Target, a cytoplasmic protein from bacteria: MLKLQQFNDEQLRVLAHAVEIAEDVTSNYYKISFNQWKRHRYDIKTLAHLKKDEITYEAFAQITRYIWNPSQKFRGGQQFDYYKICLQDHVILEALARESELKLLPLAAYIVTHELVHVIRFSKFLQNFQASPTEQMKEEVLVHAITLEMLGKVKLPGLNYVLNSYYASCQMEKFSER
Starting binder, a 66-residue miniprotein: DDDDEEELEELIRNGDVEIQINKTLSPDGLVLFIEVIVTINDDDDDDDDEDLMKMVQKYVRKQLSQ

In silico complex, binder last:
Amino acid sequence: MLKLQQFNDEQLRVLAHAVEIAEDVTSNYYKISFNQWKRHRYDIKTLAHLKKDEITYEAFAQITRYIWNPSQKFRGGQQFDYYKICLQDHVILEALARESELKLLPLAAYIVTHELVHVIRFSKFLQNFQASPTEQMKEEVLVHAITLEMLGKVKLPGLNYVLNSYYASCQMEKFSER
Amino acid sequence: DDDDEEELEELIRNGDVEIQINKTLSPDGLVLFIEVIVTINDDDDDDDDEDLMKMVQKYVRKQLSQ
């Protein structure tokens, strides 16, 4: 029986630090107050707390967004949303094992910051549910660029390696057809 | 709860609740994005929305596991 590798206690402490960094840079960039954070309802989970449907092998993270459109009689029909950010310990750990230059703290900071930018952009209605594949790709390019800008000012050992690794992905999208 | 699943399936069948599930993998492969859009069409229902949200989350989990 194959058992998925989870973050150990030390790695969980590193992740907590990465989340703090991600939340700080996101709050500063978007000028988000404490009360505004209460309105951006999200949870961050690691493998130990993931259900089978929240586990993937395709990505470092899975974001599940629930968009609730209540009837007019309930809450005046006001739409609200909720986000689950499901970090994939096993995928992240495999990447760390393959590349000695890749370190957990800067990688996790990048991953969580990238996801928080998505959360904020959806919550501010800047991202469209009915987006075409081209618009979705444009959004990912933009979110990646914003994430690079936010983290480019952070002094963190190993972060430049992470940012450079994903800069090539952004450049390839800029070169693809057009 | 099996009773909750049957209740939600009846609401969906009647059109009282609409659920859309969309999956997208980011181009760089970093993120699997899952979007669940829930629309409530029954204006006469004053049931607790939190209970309905829990039923929907359970239903979506089952659908994604298939």

The site on the target centers on an exposed strand, Ala61 to Asn69. The binder's second strand, roughly residues 31 to 40, lies along it and pairs with it through backbone hydrogen bonds. At one end, the binder's loop residues 27 to 30 reach target helices carrying Tyr110, His114, Glu115, Glu140 and Tyr166. At the other, the binder's acidic loop nears the target's Lys73. The binder's second helix covers Trp68, Phe80 and Tyr66, and ends near the charged target residues Lys51 and Asp53.

Every structure and binding outcome here is a computer estimate based on predicted interfaces; nothing has been measured in the laboratory.

## E35V + D43Q

This mutant swaps a strand glutamate for valine and a loop aspartate for glutamine, and its predicted binding is about unchanged, so the starting design is kept. Glu35 forms a salt bridge with the target's Arg65 and lies against Ile67 and Phe129; Val35 makes only slight contact with Arg65 and Ile67. Asp43 offers a backbone hydrogen bond to Lys73, while Gln43 merely grazes Ser71. The contacts lost would suggest some harm, so they don't explain the even result.

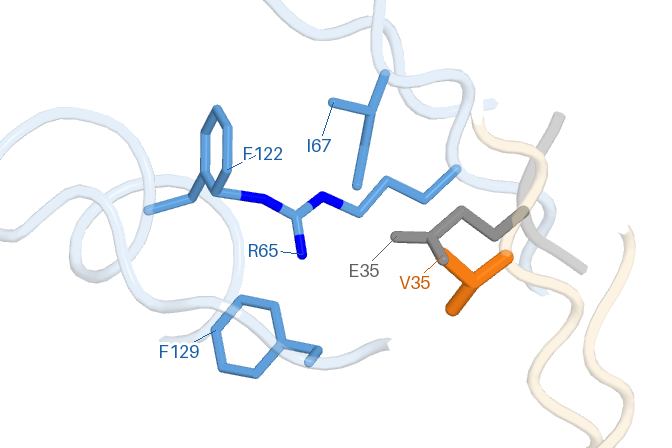
Close-up of E35V, with the old side chain gray, the new one orange, and the target's Arg65, Ile67, Phe122 and Phe129 blue. Dashes in these pictures mark polar contacts in a single prediction; the text goes by what most predictions agree on, which may be fewer bonds.

## V31T + L32T + D49L

Two neighboring strand residues become threonine and a helix aspartate becomes leucine; together the swaps are predicted to improve binding greatly, and this mutant becomes the best design so far. Thr31 still lies against the target's Ile63 and Glu115, and adds a hydrogen bond to Glu115. Thr32 keeps its predecessor's backbone pairing with Ala61 and Ile63 and its contact with Gln62. Asp49 had only brushed Trp68 and Phe74, whereas Leu49 rests on Phe80. A polar residue beside Glu115 and a greasy one beside Phe80 probably suit their surroundings, but the three effects can't be separated.

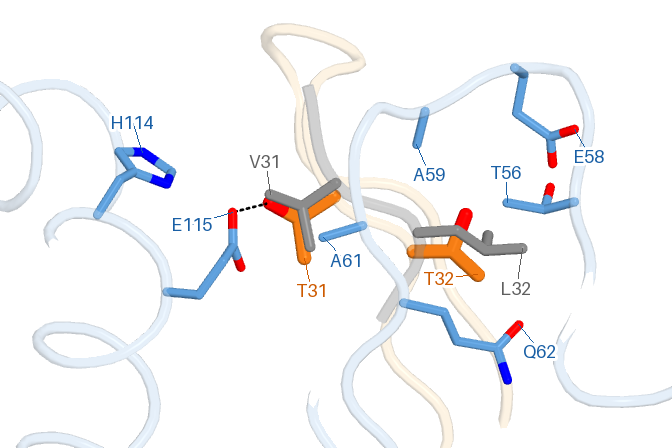
Close-up of L32T and V31T, with the target's Ala61, Gln62, His114 and Glu115 among the residues drawn.

## L30V + D45Q + M53V

Trimming a loop leucine and a helix methionine to valine, along with an acid-to-amide swap in the loop, is expected to hurt binding, and the mutant is dropped. Leu30 sits against the target's Phe60 and Tyr166; Val30 keeps the backbone pairing with Phe60 and Ala61 but touches Tyr110 and His114 instead. Residue 45 has no steady partner before or after, and Val53 still contacts Trp68. The smaller side chains may simply fill less space against these large target residues.

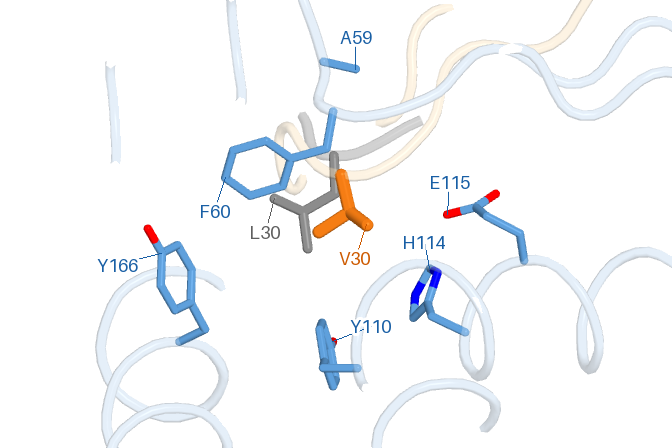
Close-up of L30V, with the target's Phe60, Tyr110, His114 and Tyr166 among the residues drawn.

## G29S + I37W

With serine in the loop and tryptophan in the strand, the complex is predicted to be destabilized, so neither swap is kept. Ser29 has the same light contact with Glu58 and Ala59 as glycine had, and now also grazes Phe60 and Glu173. Trp37, like Ile37, rests on Ile67 alone. Nearby, Leu30 gains His114 and His144, while Ser26 loses Glu140 and Thr32 loses Gln62. One possible reason is that tryptophan's extra bulk finds no extra partner.

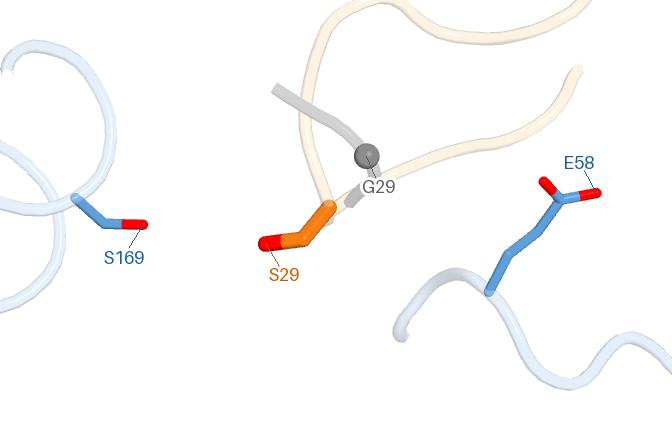
Close-up of G29S, with the target's Glu58 and Ser169 drawn.

## E35A + V38L

This pair of strand swaps is predicted to impair binding severely, and the best design so far stands. Ala35 gives up the salt bridge with the target's Arg65 and the contact with Ile67, keeping only Phe129. Leu38 holds the same backbone pairing with Ile67 and Asn69, and the same contact with Trp68, as valine did. Losing the charge pair may contribute, but it can't be the whole story: E35V lost it too, at no predicted cost.

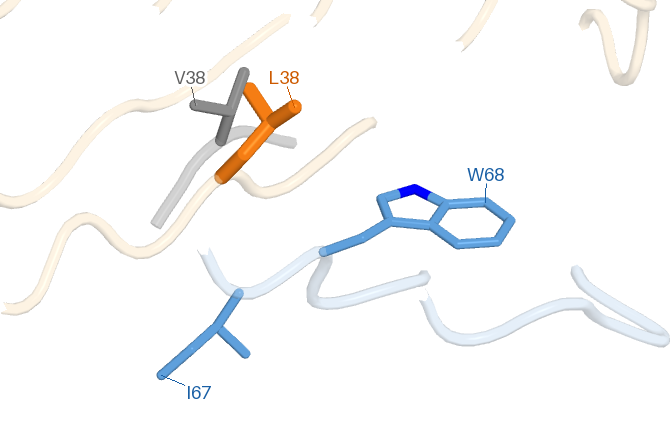
Close-up of V38L, with the target's Ile67 and Trp68 drawn.

## P27S + I34M + E35Q

Changing a loop proline and two adjacent strand residues is predicted to diminish binding by a large margin; the mutant is set aside. Pro27 touches the target's Gln136, Met137 and Glu140, and Ser27 touches nothing steadily. Met34 keeps its backbone pairing and Thr64 but loses Gln62. Gln35 trades the salt bridge with Arg65 for a hydrogen bond, still resting on Ile67 and Phe129. Serine's small size may leave the surface near Met137 uncovered, though the three swaps can't be told apart.

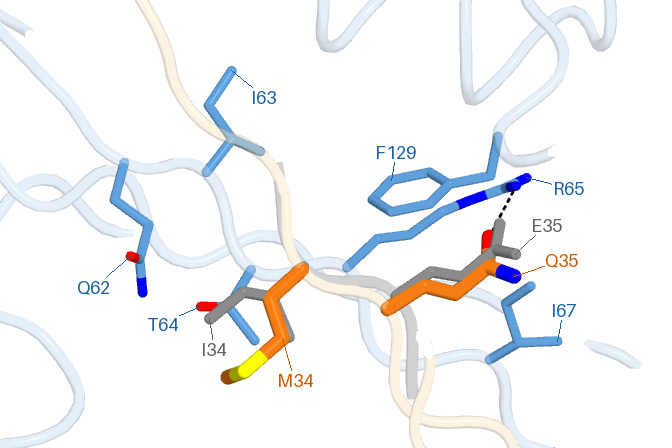
Close-up of I34M and E35Q, with the target's Gln62, Thr64, Arg65 and Phe129 among the residues drawn.

## L25F + Q57D

Here a first-strand leucine becomes phenylalanine and a helix glutamine becomes aspartate, and binding is predicted to weaken; the design is not carried forward. Phe25 only grazes the target's Gln136, much as Leu25 only grazed Glu58 and Ala59. Gln57 lies against Tyr66; Asp57 hydrogen-bonds to Tyr66 and forms a salt bridge with Lys84. These new polar contacts evidently don't pay for the change. Elsewhere Pro27 loses Glu140 and Asp43 loses Lys73, which may matter as much.

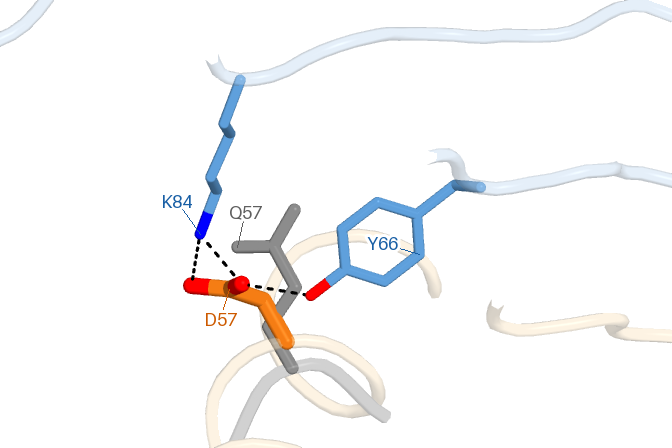
Close-up of Q57D, with the target's Tyr66 and Lys84 drawn.

## L30F + D43Q

Phenylalanine in one loop and glutamine in the other are together predicted to boost binding, and this mutant becomes the best design so far. Leu30 had rested on the target's Phe60 and Tyr166. Phe30 keeps both and adds Tyr110, Ile111, His114 and His144, although its backbone pairing now reaches only Phe60. Gln43 hydrogen-bonds to Lys73 through its backbone and touches Phe74. A large aromatic ring likely fills this mostly aromatic pocket better, but D43Q may share the credit.

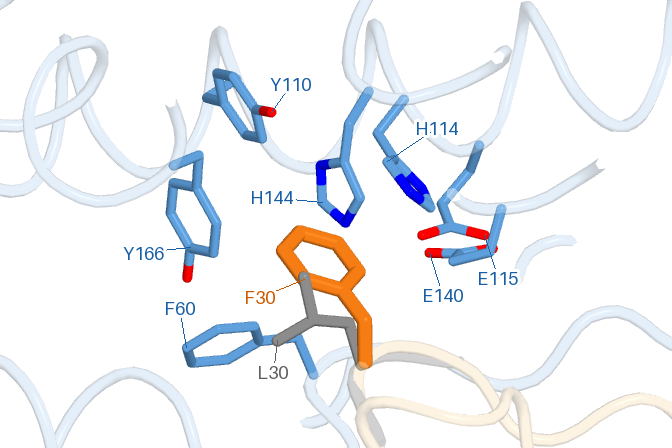
Close-up of L30F, with the target's Phe60, Tyr110, His114, His144 and Tyr166 among the residues drawn.

## E35P + M53F + R61F

Proline in the strand and two phenylalanines in the helix are predicted to destabilize the complex badly, and the mutant is discarded. Before the swaps, Glu35 bridges to the target's Arg65, Met53 covers Trp68 and Phe80, and Arg61 lies against Lys51 and Asp53. Afterward the modelled binding arrangement is too uncertain for any contact to be read. Proline has no backbone hydrogen to give a strand pairing, a likely source of trouble, though the other two swaps may add to it.

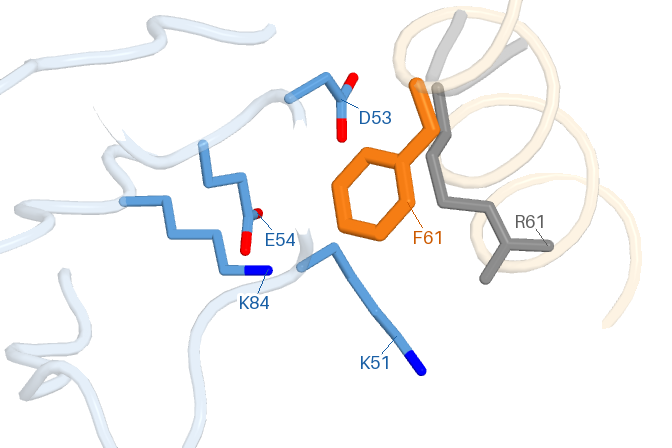
Close-up of R61F, with the target's Lys51, Asp53, Glu54 and Lys84 drawn.

## L25I + S26I + T32A

This mutant, with two isoleucines near the first strand's end and an alanine in the second strand, is expected to bind less well, so it goes no further. Leu25 rests on the target's Glu58; Ile25 just brushes Gln136. Ile26 sits more firmly on Glu140 than serine did, a greasy side chain against a charged one, which may be a poor match. Ala32 keeps threonine's backbone pairing and its contact with Gln62. Pro27 also loses Gln136.

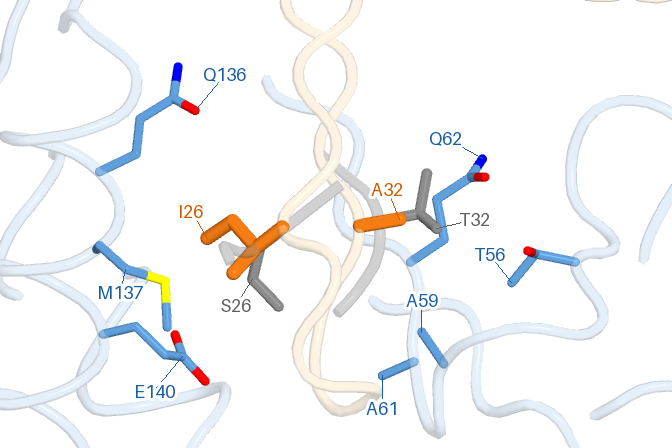
Close-up of T32A and S26I, with the target's Ala61, Gln62, Gln136 and Glu140 among the residues drawn.

## Q57I + R61H

Two swaps on the helix, glutamine to isoleucine and arginine to histidine, are predicted to improve binding, and this mutant is now the best design so far. Gln57 touched the target's Tyr66; Ile57 covers both Tyr66 and Trp68. His61 keeps arginine's contacts with Lys51 and Asp53, reaches Glu54, and adds a hydrogen bond to Asp53. A greasy side chain over the two aromatics and a polar ring beside the acids seem well matched, though the gain can't be divided between them.

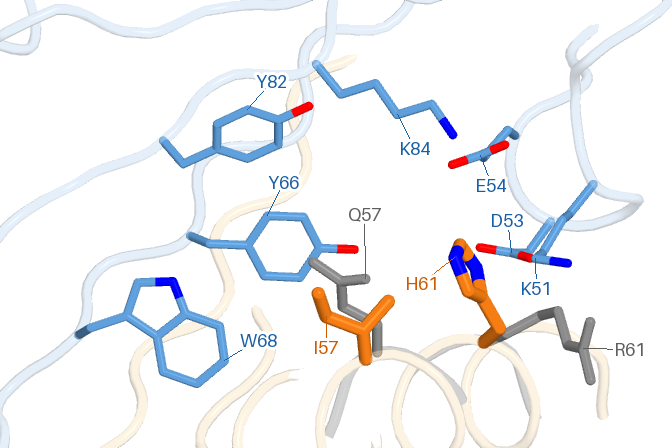
Close-up of R61H and Q57I, with the target's Lys51, Asp53, Glu54, Tyr66 and Trp68 among the residues drawn.

## N22Q + F30G + H61E

The three swaps, in the first strand, the loop and the helix, are predicted to diminish binding drastically, and none is kept. Asn22's hydrogen bond to the target's Gln130 disappears. Gly30 has no steady contact where Phe30 had touched six residues, from Phe60 to Tyr166. Glu61 bridges to Lys84 but loses Asp53 and Glu54. The whole binder also shifts, and Lys23 now pairs with Asp53. Emptying the aromatic pocket is a plausible cause, though not an isolated one.

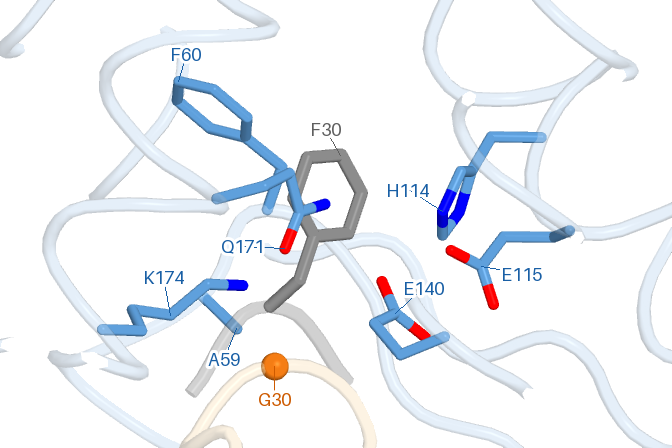
Close-up of F30G, with the target's Phe60, His114, Glu115 and Glu140 among the residues drawn.

## K23R + S65A

Arginine for lysine in the first strand and alanine for serine late in the helix leave predicted binding essentially level, and the best design so far is unchanged. Residue 23 has no steady target partner in either form. Ser65 grazes the target's Lys52 and Asp53, and Ala65 grazes only Asp53. With so little contact at stake, a flat result is unsurprising.

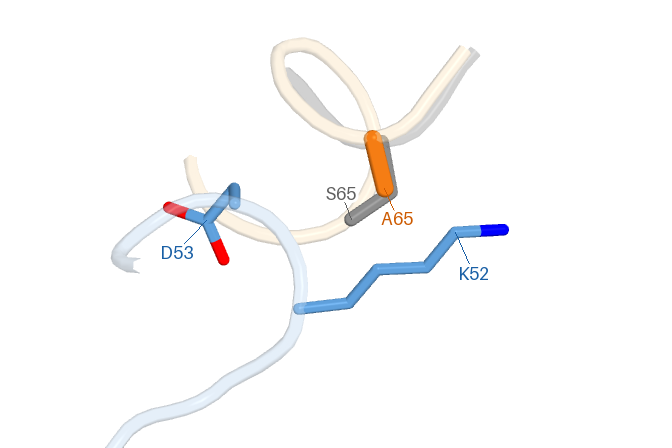
Close-up of S65A, with the target's Lys52 and Asp53 drawn.

## T24R + I34T

Arginine in the first strand and threonine in the second bring no real change in predicted binding, so the mutant does not replace the best design so far. Thr24 barely meets the target's Phe129 and Gln136; Arg24 lies on both, and its side chain hydrogen-bonds to Gln136 and to the backbone of Phe129. Thr34 keeps the strand pairing and Thr64 but loses Gln62. Ile40 also loses Phe74, and Leu49 loses Arg75. Gains and losses may cancel.

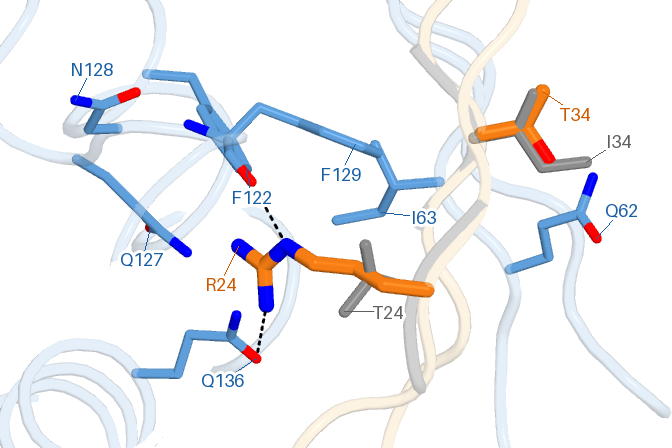
Close-up of I34T and T24R, with the target's Gln62, Phe129 and Gln136 among the residues drawn.

## V36M + N41T

A longer side chain in the strand and a threonine in the following loop are predicted to impair binding, and both are rejected. Met36 keeps valine's backbone pairing and its contact with the target's Tyr66, and adds Thr64. Residue 41 brushes Ser71 either way. His61 gains a hydrogen bond to Tyr66 and Ser65 one to Asp53, while Ile40 loses Phe74. On balance the contacts look no poorer, so they leave the decline unexplained.

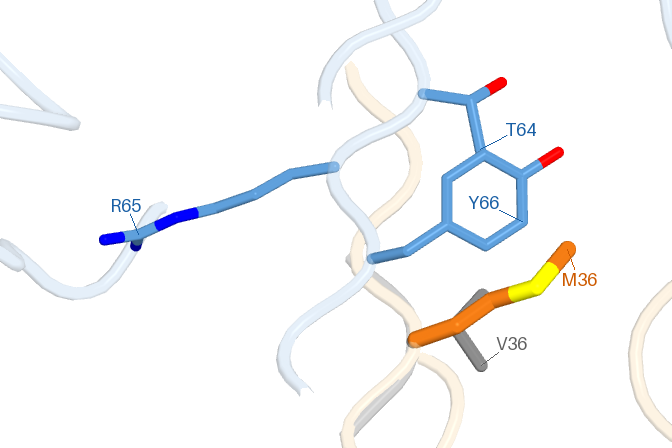
Close-up of V36M, with the target's Thr64, Arg65 and Tyr66 drawn.

## I37M + I40M + Q43D

Two strand isoleucines become methionine and the loop glutamine returns to aspartate, with predicted binding holding about steady; the best design so far remains in place. Met37 rests on the target's Ile67, as isoleucine did. Met40 keeps its backbone pairing and Pro70, exchanging Phe74 for Trp68. Asp43 touches Lys73 but no longer offers it a backbone hydrogen bond. Methionine is greasy like isoleucine, which may be why the strand tolerates it here.

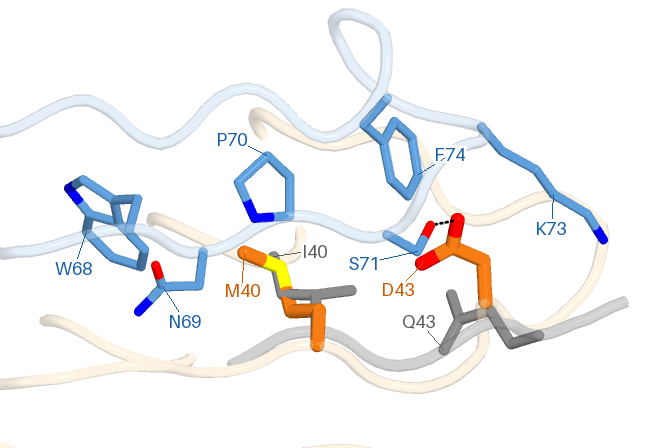
Close-up of I40M and Q43D, with the target's Trp68, Pro70, Lys73 and Phe74 among the residues drawn.

## E35F + H61F

Phenylalanine at both a strand and a helix position is predicted to destabilize the complex strongly, and the mutant is not adopted. Phe35 loses the salt bridge with the target's Arg65 and the contact with Ile67, gaining Phe122. Phe61 still lies against Lys51, Asp53 and Glu54 but lacks histidine's hydrogen bond to Asp53. Placing greasy rings among charged residues is a likely drawback at both sites, and neither swap is tested alone.

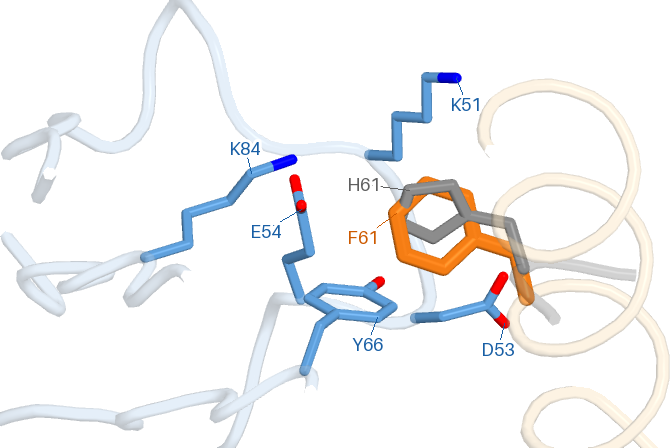
Close-up of H61F, with the target's Lys51, Asp53, Glu54, Tyr66 and Lys84 drawn.

## The best design

The best design overall is the Q57I + R61H mutant, which also carries V31T, L32T, D49L, L30F and D43Q. Its binding is predicted to be far better than the starting design's.

Final binder: DDDDEEELEELIRNGDVEIQINKTLSPDGFTTFIEVIVTINDQDDDDDLEDLMKMVIKYVHKQLSQ

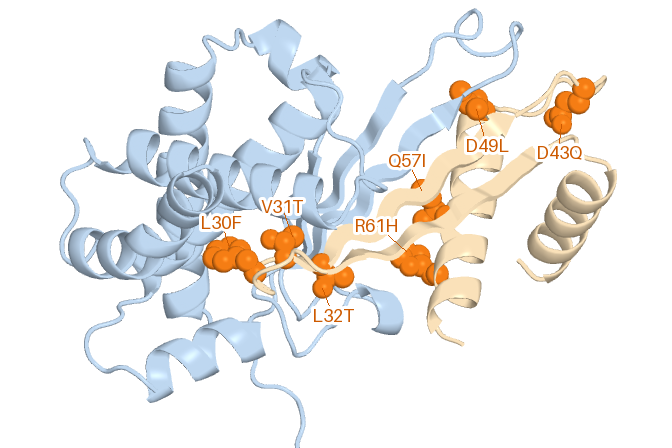
The whole final complex, with the target pale blue, the binder pale orange, and the side chains that differ from the start shown as orange spheres.

## What this target wants from a binder

The predictions favor a strand laid along the target's Ala61 to Asn69, anchored at both ends by well-matched side chains. Most swaps came in groups, so these lessons are tendencies.

Position 30 gives the most consistent picture. It faces a pocket lined by Phe60, Tyr110, His114 and Tyr166, and the predictions favor a large aromatic there: phenylalanine came with a gain, valine with a loss and glycine with a large loss. On the helix, position 57 favors a greasy side chain over Tyr66 and Trp68, and aspartate fared worse there. Position 61, beside Asp53 and Glu54, favors a polar group such as histidine; phenylalanine and glutamate both appeared in much weaker mutants. Position 53 is best left as methionine, over Trp68 and Phe80. Leucine at 49, near Phe80, and threonine at 31, near Glu115, arrived with the largest gain.

Within the strand, glutamate at 35 is the safer choice opposite Arg65. Alanine, glutamine, proline and phenylalanine all came with large losses, yet valine did not, so the salt bridge looks helpful rather than essential. Position 37 accepts isoleucine or methionine, but tryptophan came with a loss. Positions 23, 43 and 65 appear forgiving.

What to avoid, on these predictions, is shrinking the side chain at 30, putting proline in the pairing strand, or setting greasy rings among the charges around Arg65 and Asp53. A new hydrogen bond or salt bridge is no guarantee either: aspartate at 57 gained both, and its mutant was still predicted to bind less well.